# Mutating a minibinder against a Paenibacillus dehydratase

The surface covered by this 68-residue minibinder lay on 4a-hydroxytetrahydrobiopterin dehydratase from Paenibacillus. It consisted of a helix bearing both hydrophobic and acidic side chains, a neighbouring β-strand, and the loops at either end of that strand.

Target sequence: MVFTQEEVEAHLDKLEGWEYEEGRWIVRKFTFTSFMKGIAFVDEVGLISEAFNHHPFITIDHKVVTLRLTSWDDGGITAIDIKEAQQYNEAYDRMMQN

Starting binder: MKIEIEFKDGKAKVKIHRPDGTVIDLVVKNPENLADYLIPAYLDPEKFIEWAKKNYGKDITIRVRKED

A model of the two together, with the target as the first chain:
Amino acid sequence: MVFTQEEVEAHLDKLEGWEYEEGRWIVRKFTFTSFMKGIAFVDEVGLISEAFNHHPFITIDHKVVTLRLTSWDDGGITAIDIKEAQQYNEAYDRMMQN
Amino acid sequence: MKIEIEFKDGKAKVKIHRPDGTVIDLVVKNPENLADYLIPAYLDPEKFIEWAKKNYGKDITIRVRKED
């Protein structure tokens, strides 16, 4: 269930902007043109994470939203983390197309 | 201003770090509309704190403290 470092890195090669952190987290920073757009994105993250029943840690610093994902109970990165990160990338891309 | 959000036990635990060194600790019991809390807290924190104290325990809990 928990991916090896090599497996995580292979998944991250196809996952824009996400990095492996401290052997336990995948992390991406999302930059926005305004604080309000960042908040709208956090609202989307809330909906997606609730649908997965699996939630990232969220930090908002001015116009940057940082999402950090791990499967805490499993002690590492699992398939749900990768699938969820892809959904956040897709949400971000939709917001930024306009 | 920096905002940290952790989802735990079906709630959102929020820390809002204000430039003056105070922290607003907020627990949102039904976090499906977090923006409804985060936006007012960002735009007018004093008015938000006053409102939140009147709504304490119903939809949210709030604590204002100094950052250690």

At the start, Ile3 and Ile5 in the binder's first strand made backbone hydrogen bonds with target Ile60 and Ile58, while Leu38, Ile39 and Tyr42 in its first helix covered target Phe35, Met36 and Ile39. Each variant was made from the best design so far, called the parent. All structures and binding effects were computed, not measured, and may be mistaken.

## Isoleucine 3 to phenylalanine, tyrosine 42 to leucine

Together, these mutations were predicted to leave the binder holding the target far less tightly. Binder Ile3 had touched target Phe35 and Ile60, and binder Tyr42 had also rested on Phe35. The variant could not be placed reliably, so the fate of those contacts was unknown.

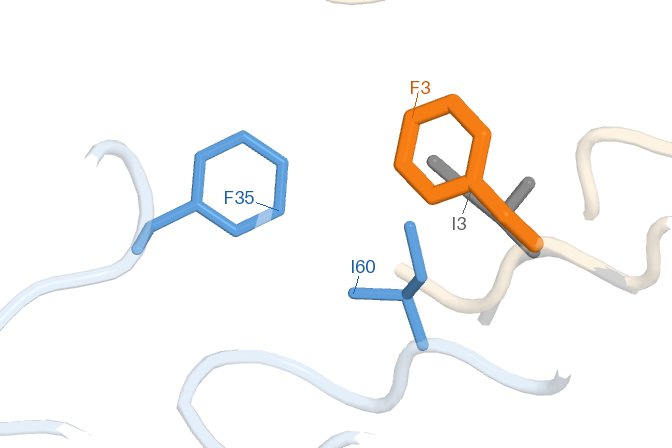
Isoleucine 3 to phenylalanine, with the old side chain gray, the new one orange, and target Phe35 and Ile60 blue. Only one of the repeated predictions is pictured each time, with dashes for its possible hydrogen bonds; the description keeps to bonds found in a majority of the models.

## Glutamate 4 to phenylalanine, leucine 38 to valine

Consider this pair of mutations, which tended to worsen predicted binding. On the binder's strand, Phe4 met target Thr59, which glutamate had only grazed. On its helix, Val38 kept leucine's contact with target Ile39. The shorter valine may have filled that space less well, but neither mutation was tested alone.

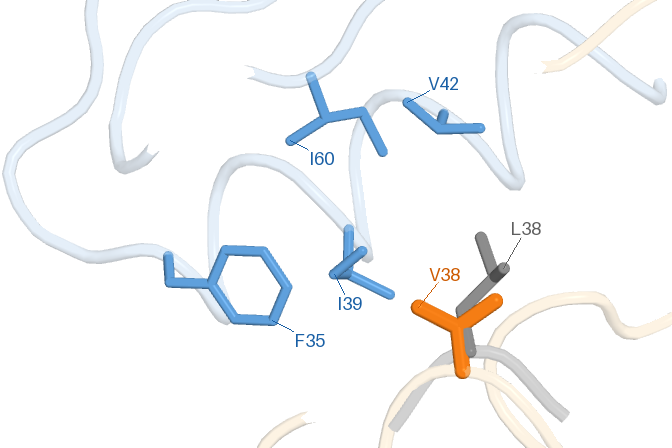
Leucine 38 to valine, with target Phe35, Ile39, Val42 and Ile60.

## Tyrosine 42 to proline

The tyrosine 42 to proline variant was predicted to be strongly affinity-lowering. Binder Tyr42 had leaned on target Phe35, whereas proline made no lasting contact. Lacking a backbone amide hydrogen, proline may also have disturbed the binder's helix.

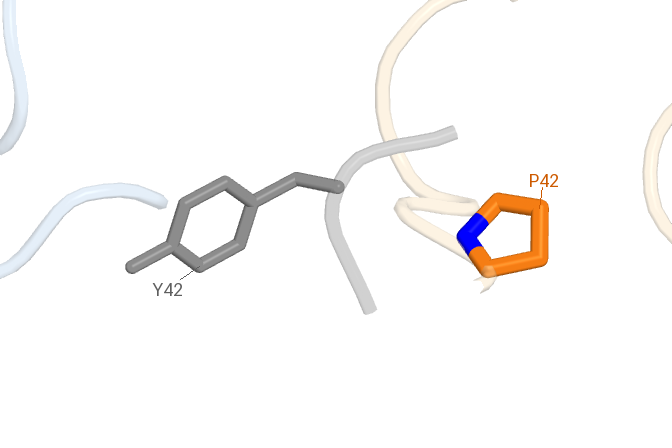
Tyrosine 42 to proline, with the parent laid onto the variant's pose.

## Leucine 34 to phenylalanine, isoleucine 39 to tryptophan

As a result of these helix mutations, modelled affinity decreased. Binder Leu34 had only brushed target Asp43; Phe34 made a backbone hydrogen bond to it and reached target Val42. Binder Trp39 kept target Met36 but lost target Ile39, a loss that may have outweighed the gains.

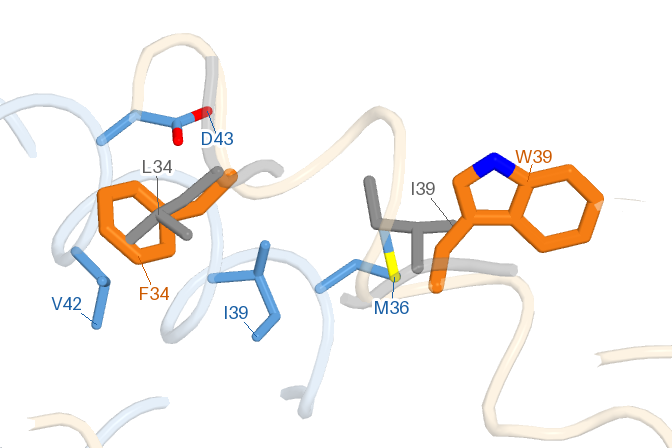
Leucine 34 to phenylalanine and isoleucine 39 to tryptophan, with target Met36, Ile39, Val42 and Asp43.

## Isoleucine 5 to tyrosine, alanine 35 to histidine

With both mutations on the binder, predicted affinity fell far below the parent's. Binder Ile5 had lain against target Ile58, and binder Ala35 had sat close to target Ile39 and Asp43. Larger side chains may have crowded either site, but no dependable pose emerged to show it.

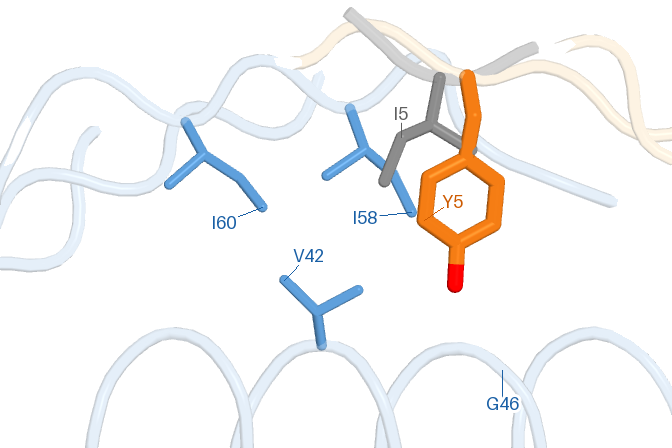
Isoleucine 5 to tyrosine, with target Val42, Gly46, Ile58 and Ile60.

## Lysine 2 to asparagine

The lysine 2 to asparagine variant, built from the same parent, was predicted to bind neither more nor less strongly. Binder Lys2 had rested on target Thr59, while asparagine only skimmed that strand, suggesting that the contact mattered little. The starting design remained the parent.

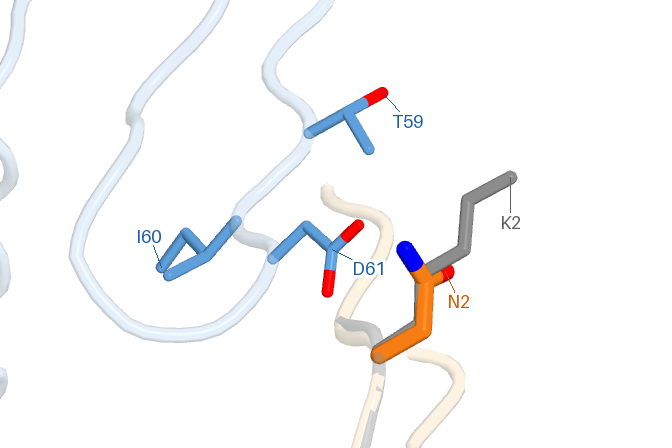
Lysine 2 to asparagine, with target Thr59, Ile60 and Asp61.

## Proline 40 to arginine

Proline 40 to arginine was predicted to leave the binder holding the target far more tightly, and this variant became the parent. Neither residue touched the target consistently, although binder Phe7 gained contact with target Gly46. The contacts hardly explained so large a change. Removing proline may have steadied the binder's helix, or the positive charge may have suited the acidic target.

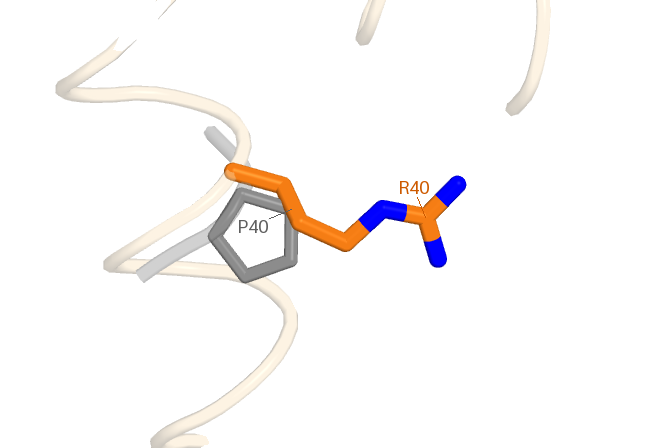
Proline 40 to arginine, with no target residue near enough to draw.

## Alanine 35 to glutamate, tyrosine 42 to alanine

Consider these helix mutations, which worsened predicted binding greatly. Binder Glu35 pressed on target Ile39 and Asp43, which alanine had scarcely reached, bringing like charges together. Binder Ala42 still met target Phe35 but offered much less surface than tyrosine. Either change could have been costly.

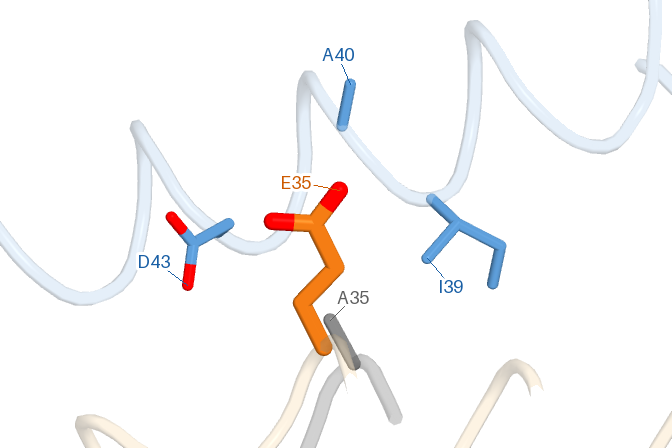
Alanine 35 to glutamate, with target Ile39, Ala40 and Asp43.

## Isoleucine 5 to tryptophan, phenylalanine 7 to glutamine

This variant was computed to be strongly affinity-lowering. Binder Ile5 had contacted target Ile58 and Ile60, and binder Phe7 had covered target Gly46, His55 and Ile58. No trustworthy pose remained, perhaps because added bulk or lost hydrophobic surface upset the fit of the strand.

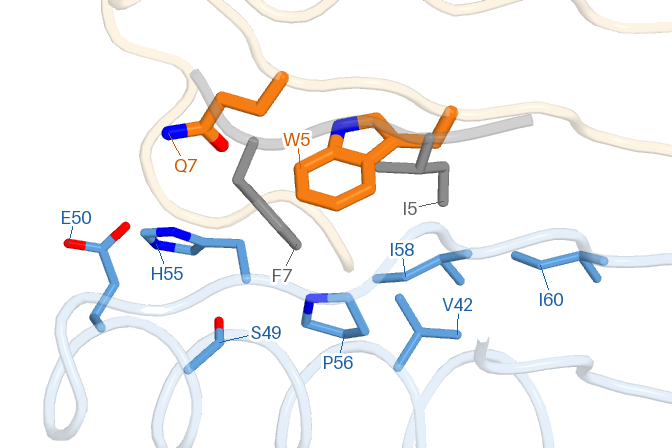
Isoleucine 5 to tryptophan and phenylalanine 7 to glutamine, with target residues including Val42, His55, Ile58 and Ile60.

## Phenylalanine 7 to proline, proline 31 to tryptophan

As a result of these mutations, predicted affinity increased, and both were carried forward. The pose shifted, with binder Pro7 lying against target His55, Pro56 and Phe57. In the binder's helix, where Pro31 had made no regular contact, Trp31 covered target Gly46, Glu50 and His55 and made a backbone hydrogen bond to Glu50. Binder Glu32 and Ala35 also settled against target Leu47 and Asp43, respectively.

Glycine leaves room on a helix surface for a broad ring, and tryptophan plausibly took over that space from phenylalanine. The mutations came together, however, so neither could be given sole credit.

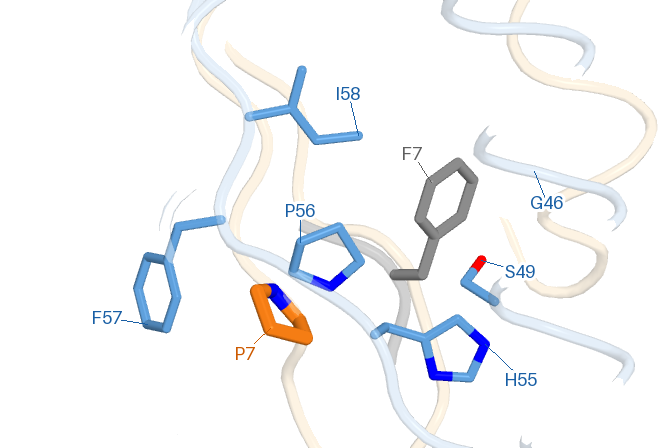
Phenylalanine 7 to proline, with target residues including Gly46, His55, Pro56 and Phe57.

## Histidine 17 to aspartate, aspartate 36 to arginine

With these mutations on the binder, computed affinity roughly matched the parent's, and they were not kept. Position 17 in the second strand and position 36 in the helix made no persistent target contact before or after.

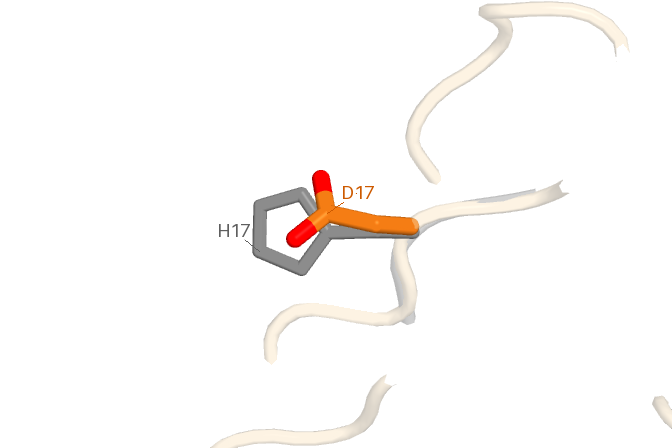
Histidine 17 to aspartate, with no target residue near enough to draw.

## Leucine 38 to tyrosine

The leucine 38 to tyrosine variant was built from the parent and was predicted to be much the weaker binder. Binder Tyr38 kept target Ile39 and reached Phe35, but binder Met1 and Tyr42 both lost Phe35. The larger ring seemingly displaced its neighbours, and new backbone hydrogen bonds to target Asp43 did not compensate.

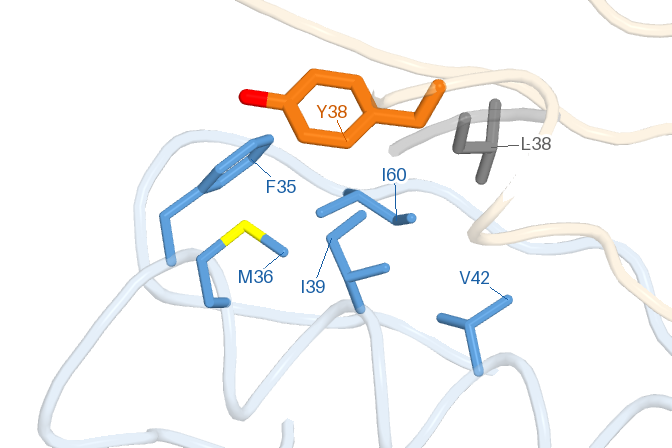
Leucine 38 to tyrosine, with target Phe35, Met36, Ile39, Val42 and Ile60.

## Glutamate 32 to leucine, tyrosine 42 to isoleucine

These mutations were expected to leave binding about as tight, so the parent was retained. Binder Leu32 kept glutamate's contacts with target Leu47 and Glu50, while binder Ile42 held target Phe35 but lost Met36. With gains and losses elsewhere apparently balancing, an aromatic ring at position 42 seemed dispensable in this setting.

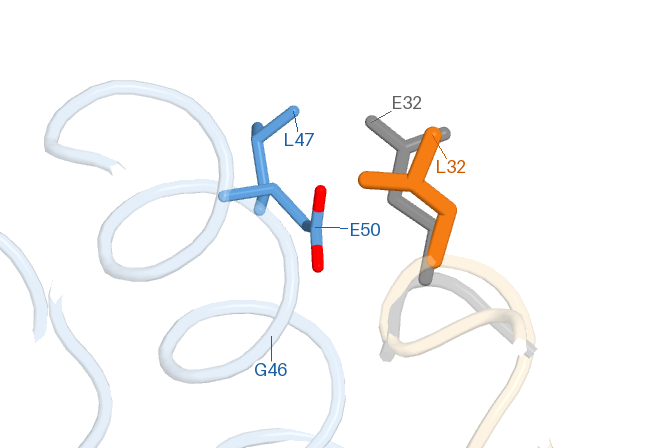
Glutamate 32 to leucine, with target Gly46, Leu47 and Glu50.

## Glycine 10 to asparagine, tryptophan 31 to asparagine

Consider this double mutation, which sharply worsened modelled binding. Binder Asn31 only grazed target Glu50, giving up tryptophan's cover of Gly46 and His55. In a binder loop, Asn10 exchanged a faint contact with target His55 for one with Glu50. Losing the ring was a likely cause, though replacing a flexible glycine could also have contributed.

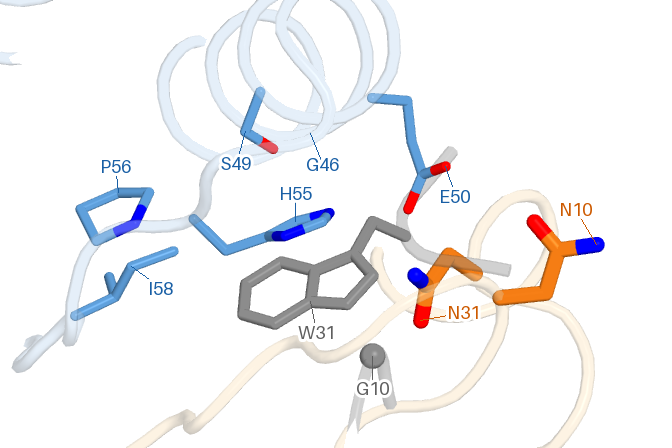
Tryptophan 31 to asparagine and glycine 10 to asparagine, with target residues including Gly46, Glu50 and His55.

## Methionine 1 to valine, asparagine 30 to tyrosine

This variant was predicted to be strongly affinity-lowering. Binder Val1 kept target Phe35 and added a backbone hydrogen bond with His62, while Tyr30, in a binder loop, lost a light touch on target Glu50. The harm may have been indirect, since binder Trp31 left target Glu50, binder Glu32 approached that like charge, and binder Tyr42 left target Phe35.

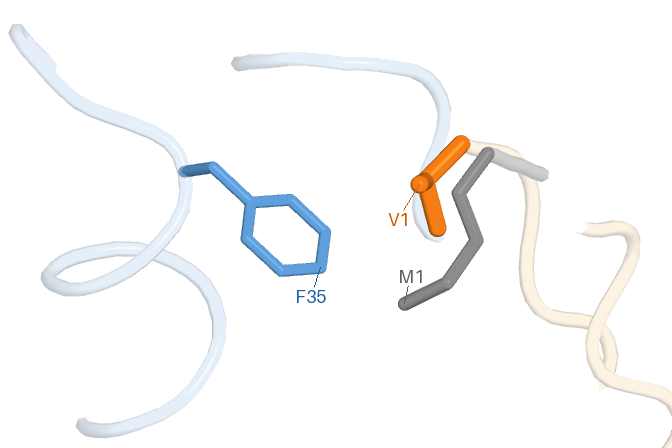
Methionine 1 to valine, with target Phe35.

## Alanine 35 to asparagine

As a result of alanine 35 to asparagine, computed affinity decreased steeply. Both residues touched target Asp43, but binder Trp31 lost its hydrogen bond to target Glu50, and binder Glu32 came near that same acid. The larger side chain may have nudged the helix. A need for a small residue would also fit the earlier histidine and glutamate variants.

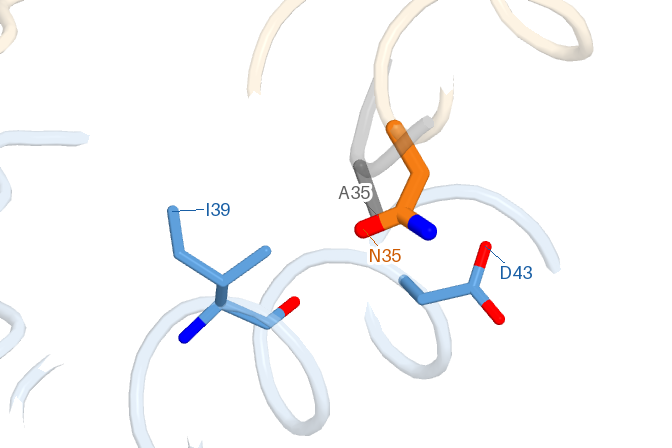
Alanine 35 to asparagine, with target Ile39 and Asp43.

## Asparagine 30 to glutamate, tyrosine 42 to arginine

With this pair on the binder, predicted affinity decreased relative to the parent. Binder Glu30 lost asparagine's slight contact with target Glu50, and binder Arg42 kept target Phe35 but not Met36. Binder Glu32 left target Leu47 and again neared Glu50. Poorer hydrophobic cover and charge repulsion were both possible causes.

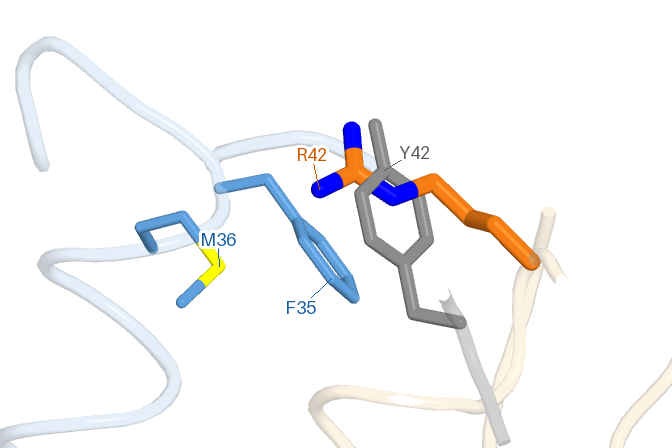
Tyrosine 42 to arginine, with target Phe35 and Met36.

## Proline 7 to asparagine, glutamate 32 to arginine

This variant, built from the parent, was predicted to be the stronger binder and replaced it. Binder Asn7 kept target His55 but released Pro56 and Phe57. Binder Arg32 only brushed target Asp43 and Leu47, whereas glutamate had lain against Leu47 and Glu50. Binder Trp31 gained target Ile58 and lost its hydrogen bond to Glu50, so that bond appeared inessential. Reversing a negative charge beside the target's acids may have helped, although the mutations were not separated.

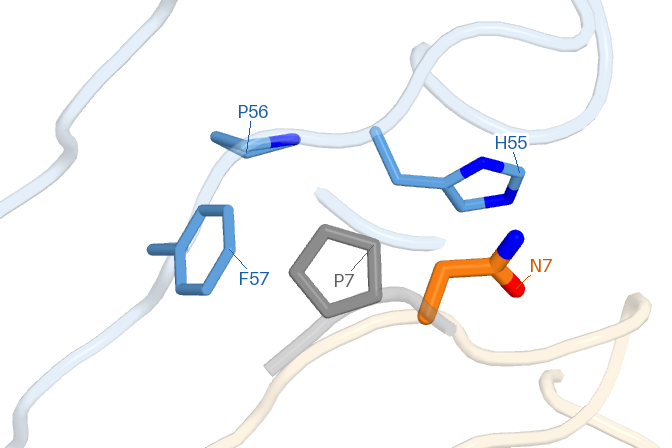
Proline 7 to asparagine, with target His55, Pro56 and Phe57.

## Tryptophan 31 to proline, tyrosine 42 to glutamate

These two helix mutations were predicted to leave the binder holding the target far less tightly, and they were not kept. Binder Trp31 had covered target Gly46, Glu50, His55 and Ile58, and binder Tyr42 had rested on target Phe35 and Met36. The variant's position on the target was too uncertain to assign new contacts. Removing a ring from each end of the interface, and putting an acid where the target was hydrophobic, plausibly loosened the helix's hold, but each mutation's share was unknown.

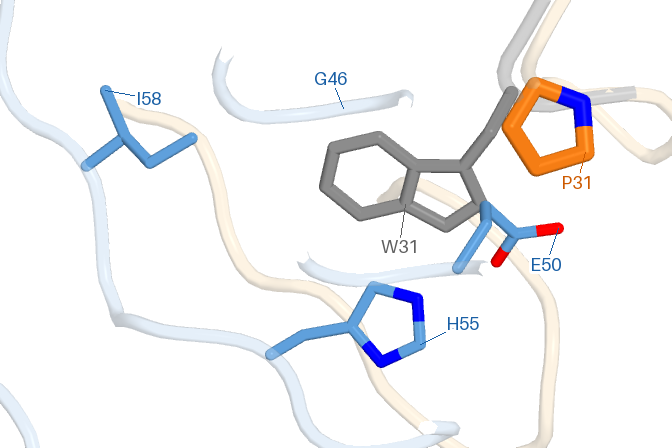
Tryptophan 31 to proline, with the variant laid onto the parent's pose beside target Gly46, Glu50, His55 and Ile58.

## The resulting design

The variant that introduced proline 7 to asparagine and glutamate 32 to arginine was the best overall, with far better predicted binding than the start. Its net mutations were phenylalanine 7 to asparagine, proline 31 to tryptophan, glutamate 32 to arginine and proline 40 to arginine, and its interface was modelled with confidence.

Final binder: MKIEIENKDGKAKVKIHRPDGTVIDLVVKNWRNLADYLIRAYLDPEKFIEWAKKNYGKDITIRVRKED

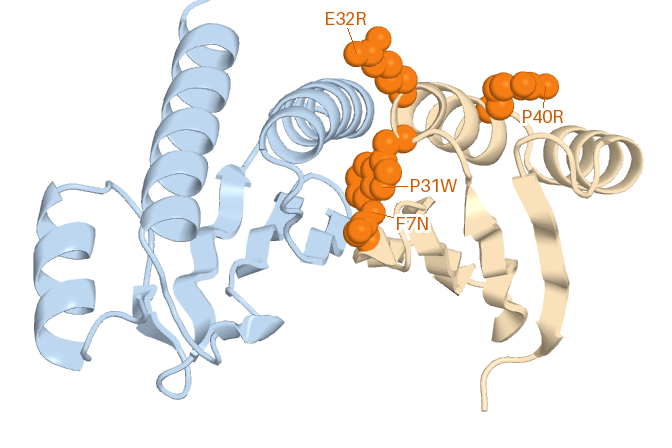
The final complex, with the target pale blue, the binder pale orange and the side chains that differ from the start as orange spheres.

## What this target wants from a binder

The predictions favored a binder strand paired with the target's, with isoleucine at binder positions 3 and 5 against target Ile60 and Ile58. On the binder's helix, they favored hydrophobic Leu38, Ile39 and Tyr42 over target Phe35, Met36 and Ile39, with isoleucine tolerated at 42 in one pairing. They also favored a small alanine at binder position 35, facing target Asp43, and a broad tryptophan at 31, over target Gly46 and His55. Arginine was preferred to proline at binder position 40 despite making no regular contact, and arginine at 32 was favored together with asparagine at 7.

The clearest things to avoid in the binder, each predicted from a single mutation, were asparagine at 35, tyrosine at 38 and proline at 42. Paired mutations argued less directly against aromatic residues at 3 and 5, small or charged residues at 42, removal of Trp31, and acidic side chains close to target Asp43 or Glu50.